# Side-chain replacements in a nanobody against a STAS domain-containing protein

The target was a STAS domain-containing protein from the Bacteroidota/Chlorobiota group: MMVSHQNAKAASIQLGTNVLGGADAVEFSTLVRELGDKGVTTLVIDMSNVQIMNSSGLGMLVASLSTMRKFGGTVKFAAVPEKVQTLLTMTHLNSVFQMYPTTQEALDSQ

The starting nanobody, numbered sequentially along its chain: QVQLVESGGGLVQAGGSLRLSCVVSGSTFSFFIAGWYRQAPGKQRELVAAITGGGSTAYVDSVKGRFTISKDNAKKTVYLQMNSLKPEDTADYFCNLLPGPSPGDSVWGQGTQVTVSS

In silico complex, binder last:
């Protein structure tokens, strides 16, 4: 996972190819909490490398919204693969997560 | 074949509480994601709350802090605890369960009516 800061309030996390939970979920949740502690209120999850996601992986992404909301912030998705986009639309989770074609567009949205 | 039965709806005064239950019957209670949805008259069905198979939850802003989604694996049941109910919460409430990552496999219940009077 790679972290990039646009400014003091906005950051992005680029996910790897396999989003399966486990040890990665612990690392991810720690990172989200640390970003919130530092004042990040807009977190963009860049999914451009994602090829495989299971329910545990989705769960860690869903949990990140709860964490960011406790800091008064939100989570946005960028570069969501078509299969994942279909899943989010069919479950209406697209009403909870705003989606953008690119990380920069997500960071620039207000 | 998976079937969902919602219960717990009814008439309640504003400020009151209800607990909805979605009992799952069929092959398994292992799922990718489950959710509670609502549809008010003349409106589209909207998500209220979702829970993943691993227990992570999400809520729409209008219910956050008032509603809690949970599950009981042993009872094969998904719950929605609704507190501090408002007249705008009046709707048919539906449970949906997605067993795996394929969106087309999702299953809906028949719904339970919630009416909140002022």
């Amino acid at each position: 996972m790679m972290v990039s800061h646009q400014n003091a309030k906005a950051a992005s996390i680029q996910l790897g190819t396999n989003v399966l939970g486990g040890a990665d979920a612990v690392e991810f949740s720690t990172l989200v909490r640390e970003l919130g502690d530092k004042g990040v209120t807009t977190l963009v999850i860049d999914m451009s490398n994602v090829q495989i996601m299971n329910s545990s992986g989705l769960g860690m992404l869903v949990a990140s919204l709860s964490t960011m909301r406790k800091f008064g912030g939100t989570v946005k998705f960028a570069a969501v693969p078509e299969k994942v986009q279909t899943l989010l639309t069919m479950t209406h989770l697209n009403s909870v997560f705003q989606m953008y074609p690119t990380t920069q567009e997500a960071l620039d949205s207000q | 074949q998976v079937q969902l039965v919602e219960s717990g709806g009814g008439l309640v005064q504003a400020g009151g509480s209800l607990r909805l239950s979605c009992v799952v019957s069929g092959s398994t209670f292992s799922f990718f994601i489950a959710g509670w949805y609502r549809q008010a008259p003349g409106k589209q069905r909207e998500l209220v709350a979702a829970i993943t198979g691993g227990g992570s939850t999400a809520y729409v802003d209008s219910v956050k802090g008032r509603f809690t989604i949970s599950k009981d694996n042993a009872k094969k049941t998904v719950y929605l605890q609704m507190n501090s109910l408002k007249p705008e919460d009046t709707a048919d409430y539906f449970c949906n369960l997605l067993p795996g990552p394929s969106p087309g496999d999702s299953v809906w219940g028949q719904g339970t009516q919630v009416t909140v009077s002022s």

Every structure and binding outcome here came from computation rather than experiment.

## Ser56Thr

We began with Ser56Thr in CDR2, predicted to bind far more weakly than the reference, meaning the best design so far. Serine had rested against the target's Ala63, whereas the threonine candidate could not be placed reliably. Perhaps the extra methyl group had no room.

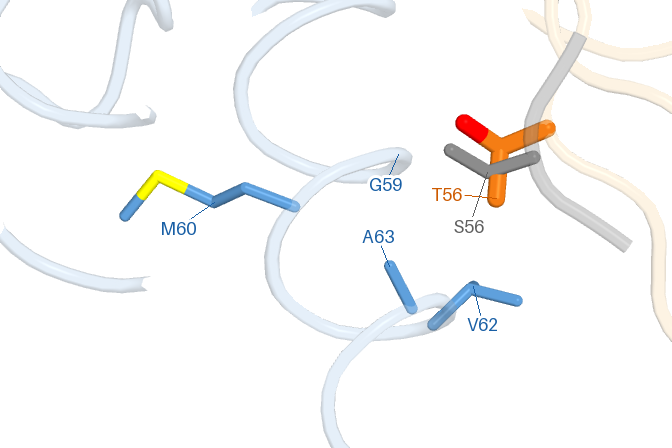
Ser56Thr near target Gly59, Met60, Val62 and Ala63, with the old side chain gray, the new one orange and target residues blue. Only one of the repeated predictions is pictured each time, with dashes for its possible hydrogen bonds; a bond that most other predictions lack is treated as absent in the text.

## Ser56Phe

The predicted effect of Ser56Phe was strongly negative. With a ring replacing the serine beside target Ala63, no dependable binding position emerged. Both replacements added bulk, suggesting a tight space.

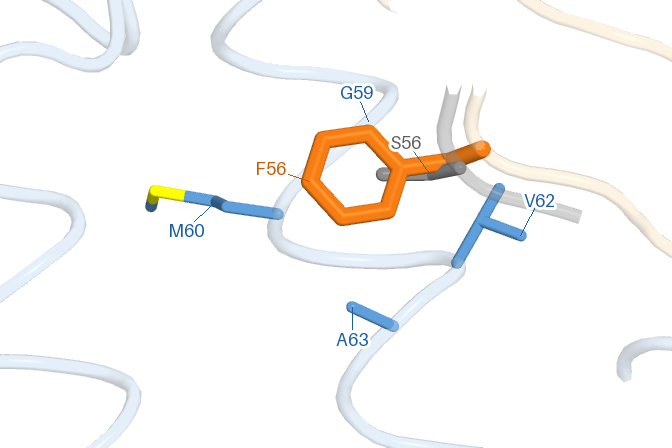
Ser56Phe near target Gly59, Met60, Val62 and Ala63.

## Ala58Gly

Ala58Gly, also in CDR2, was predicted to diminish binding sharply. Alanine had only grazed the target's Val62 and Val96, yet without it the complex became uncertain. Glycine removes a methyl group and loosens the backbone, and either might have mattered.

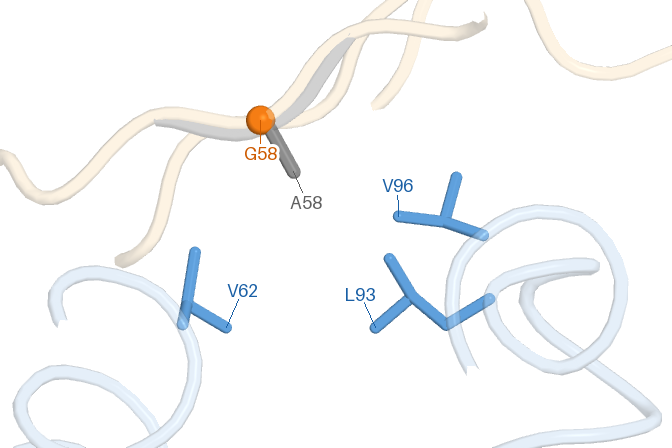
Ala58Gly, overlaid on the earlier design's pose, with target Val62, Leu93 and Val96.

## Leu98Asp

In CDR3, Leu98Asp was predicted to bind much more weakly. Leucine had lightly touched target Thr91, while aspartate left the binder's placement unresolved. A charge may have been costly so near the target's nonpolar Leu87 and Met90.

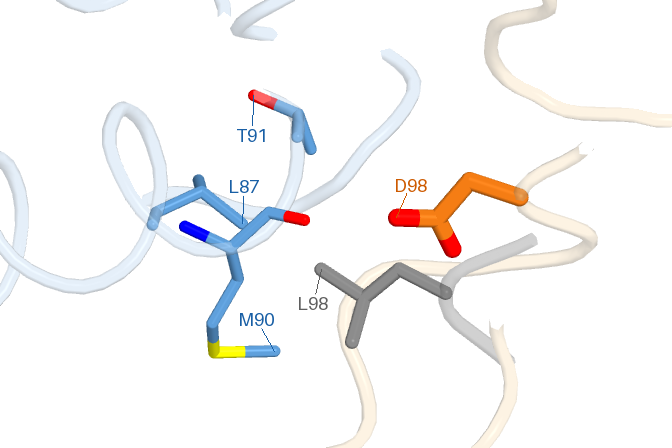
Leu98Asp with target Leu87, Met90 and Thr91.

## Ser102Asp

Ser102Asp, further along CDR3, was predicted to boost binding, and this candidate became the reference. Serine had made no lasting contact, and aspartate merely brushed target Ser55. So faint a touch did not explain the gain.

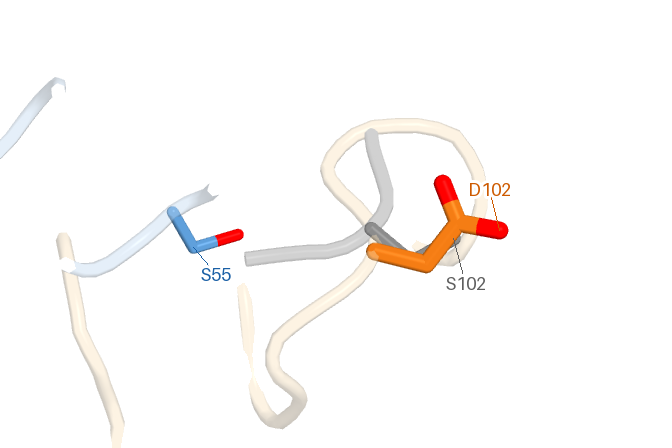
Ser102Asp with target Ser55, the old binder overlaid on the new pose.

## Thr57Asp + Asp102Thr

For Thr57Asp + Asp102Thr, the predicted effect was strongly negative. In CDR2, Thr57 had skimmed the target's Val62 and Ser66, and aspartate instead formed a salt bridge with target Arg69. Meanwhile, position 102 lost touch with target Ser55, and the binder's Pro103 left target Leu58. We could not apportion the blame, but a new salt bridge evidently did not guarantee improvement.

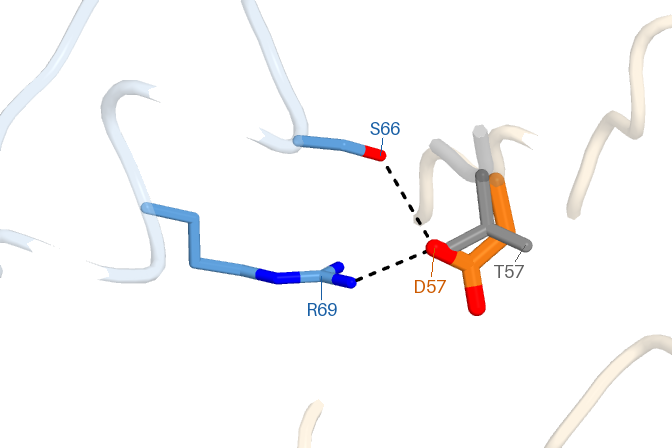
Thr57Asp with target Ser66 and Arg69.

## Tyr59Phe

Tyr59Phe, in CDR2, left predicted binding essentially unchanged, so we kept tyrosine. Removing the hydroxyl ended a slight contact with target Arg69 while preserving one with target Val96. That hydroxyl apparently contributed little.

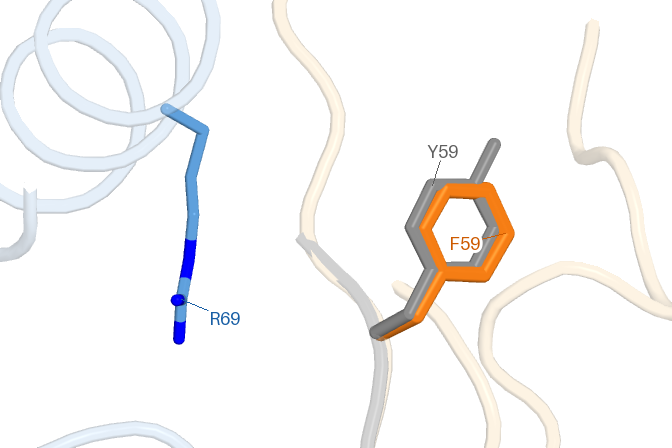
Tyr59Phe with target Arg69.

## Gly104Arg

The candidate with Gly104Arg in CDR3 was predicted to bind more tightly and became the reference. Where glycine had scarcely reached target Met90, arginine lay against it. Arginine has a long hydrocarbon stem that suits methionine, so the benefit plausibly came from packing.

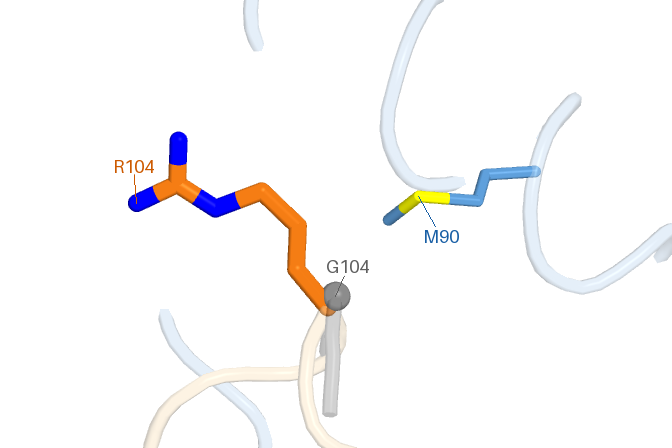
Gly104Arg with target Met90.

## Tyr59Trp + Leu98Phe

Together, Tyr59Trp + Leu98Phe were predicted to diminish binding. Tryptophan leaned on target Arg69, where tyrosine had now only grazed target Val96, and phenylalanine firmed up leucine's light contact with target Thr91. The binder's Lys64 also left the like-charged Arg69. However, its Pro103 and Arg104 lost their hold on target Leu58 and Met90, respectively. The larger rings may have displaced CDR3, though neither was tested alone.

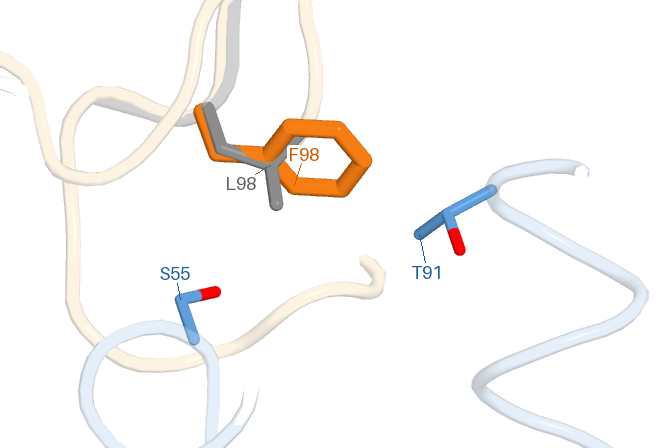
Leu98Phe with target Ser55 and Thr91.

## Phe32Arg

Phe32Arg, in CDR1, had a negative predicted effect. Arginine kept phenylalanine's contacts with target Ser55 and Ser56, even hydrogen-bonding to the latter. But CDR3 contacts shifted: Pro101 gained target Asn54, Pro103 traded target Asn54 and Leu58 for Met90, and Arg104 lost Met90. That rearrangement may have outweighed the new bond.

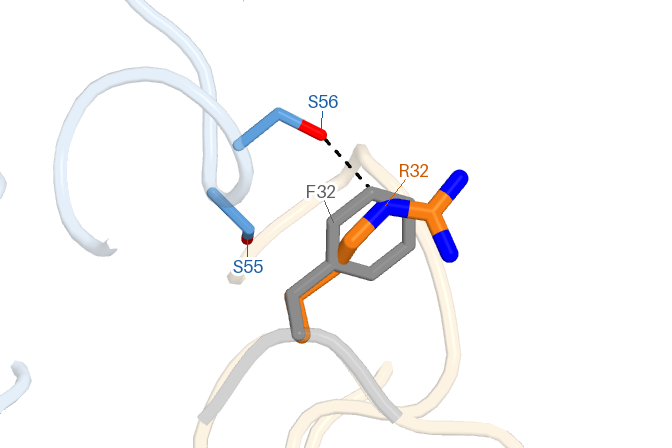
Phe32Arg with target Ser55 and Ser56.

## Ala58Thr

With Ala58Thr, the binder was predicted to bind far more weakly. Alanine had lightly touched the target's Val62, Leu65 and Val96, while threonine pressed on Val62 and hydrogen-bonded to target Arg69. These contacts did not explain the loss. Since glycine had also fared badly, the position seemed to need something small and nonpolar, but more than a bare backbone.

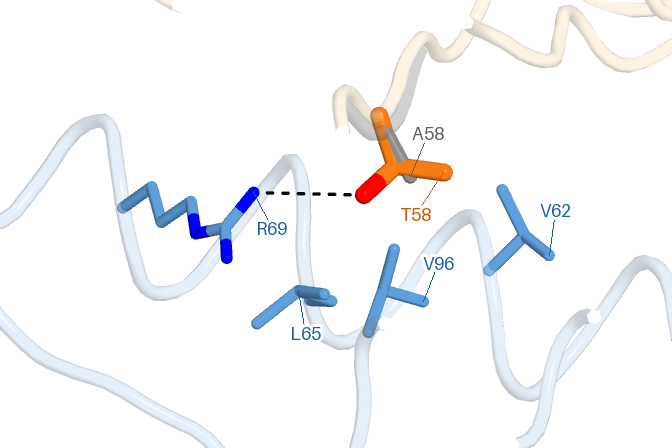
Ala58Thr with target Val62, Leu65, Arg69 and Val96.

## Pro99Leu + Pro103Val

The predicted effect of Pro99Leu + Pro103Val in CDR3 was positive, giving us a new reference. Position 99 made no persistent contact before or after. Pro103 had lain against target Asn54, Ser55, Leu58 and Leu87, whereas valine sat on Leu87, Met90 and Thr91, a largely nonpolar patch suited to its methyl groups.

Elsewhere, the binder's Thr57 hydrogen-bonded to target Arg69 through backbone and side chain, Ala58 settled on target Val96, and Lys64 moved clear of Arg69. Removing the rigid prolines may have let the binder reseat, but neither replacement could claim the credit alone.

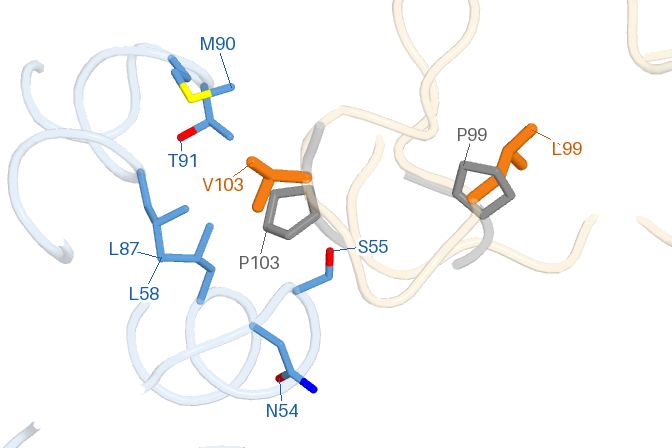
Pro99Leu + Pro103Val with target Asn54, Ser55, Leu58, Leu87, Met90 and Thr91.

## Ala50Gly

Ala50Gly, in CDR2, was predicted to diminish binding. Alanine's glancing contact with target Leu93 disappeared. As at position 58, a lone methyl group seemed useful, whether for filling space or steadying the backbone.

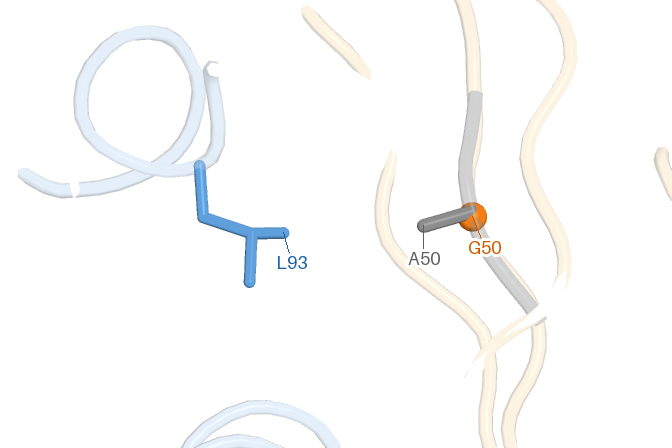
Ala50Gly with target Leu93.

## Ile33Gln + Thr57Glu

The Ile33Gln + Thr57Glu candidate was predicted to bind much more weakly. In CDR1, isoleucine had covered target Leu58 and Gly59, but polar glutamine only skimmed target Val62 and Leu93. Glutamate lost threonine's hydrogen bonds to target Arg69, just brushing target Val62 and Ser66. The binder's Ala58 also left target Val96, and its Lys64 returned toward Arg69. Either replacement could have been responsible.

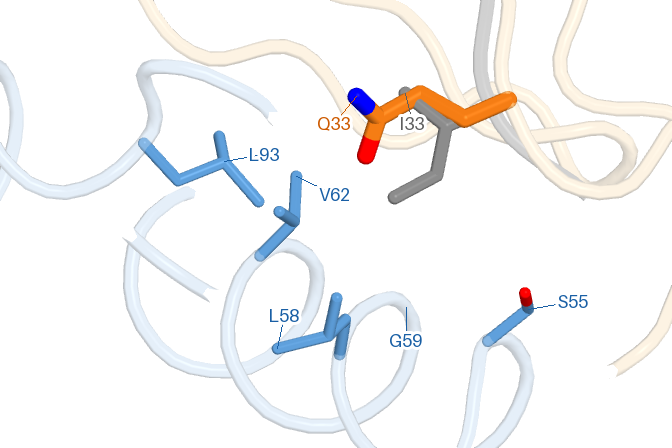
Ile33Gln with target Ser55, Leu58, Gly59, Val62 and Leu93.

## Asp102Tyr

Asp102Tyr was predicted to diminish binding severely. Both residues just reached target Ser55, so local contacts offered no explanation. Farther away, the binder's Thr57 lost its bonds to target Arg69, Ala58 lost target Val96, and Lys64 approached Arg69 again. Aspartate may have supported a loop shape that seated the whole binder.

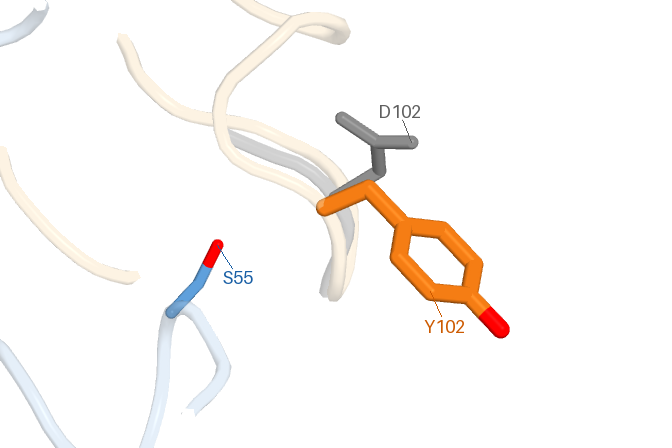
Asp102Tyr with target Ser55.

## Phe32Ile

For Phe32Ile, the predicted effect was about neutral, and phenylalanine stayed. Isoleucine kept target Ser55 but lost target Ser56, while the binder's Pro101 gained target Asn54 and the Val103 backbone hydrogen-bonded to Ser55. Given the arginine result, nonpolar character seemed more important than a ring.

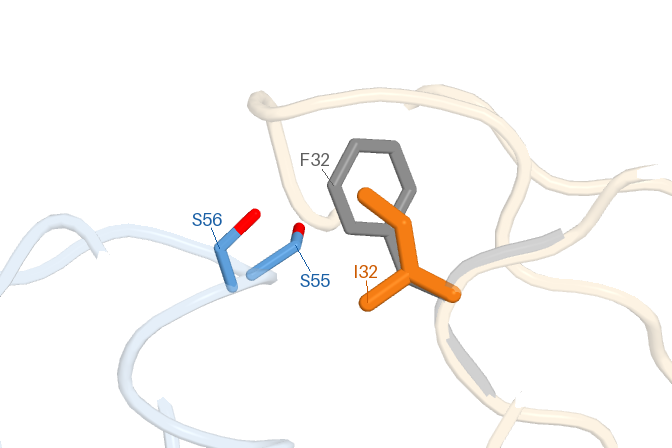
Phe32Ile with target Ser55 and Ser56.

## What this target wants from a binder

The best design carried Pro99Leu + Ser102Asp + Pro103Val + Gly104Arg, all in CDR3. It had a confidently modelled interface and was predicted to bind far more tightly than the start.

Its sequence: QVQLVESGGGLVQAGGSLRLSCVVSGSTFSFFIAGWYRQAPGKQRELVAAITGGGSTAYVDSVKGRFTISKDNAKKTVYLQMNSLKPEDTADYFCNLLLGPDVRDSVWGQGTQVTVSS

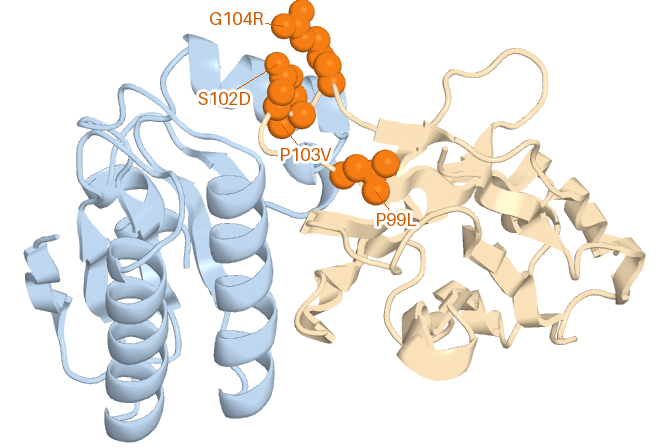
The final complex, with the target pale blue, the binder pale orange and side chains differing from the start as orange spheres.

The predictions favored nonpolar cover for a mostly helical site. The binder's Val103, introduced alongside Leu99, and Arg104 covered the patch around target Met90. Ile33 lay on target Leu58 and Gly59, and a hydrophobic residue at 32 met target Ser55, to which the backbone of binder Gly100 and Pro101 hydrogen-bonded. Aspartate was preferred at 102, for unclear reasons.

In CDR2, the predictions favored small residues: alanine at 50 and 58, serine at 56, and Thr57 bonding to target Arg69. Binder Thr52, Tyr37, Leu47 and Val60, never varied, met target Val62, Thr91, Leu93 and Ser95, respectively.

They disfavored bulk at binder position 56, glycine at 50 or 58, threonine at 58, arginine at 32, aspartate at 98 and tyrosine at 102. Acids at 57, glutamine at 33 and larger rings at 59 and 98 fared poorly too, though only in pairs. An added hydrogen bond or salt bridge was worth judging by what happened to the rest of the interface.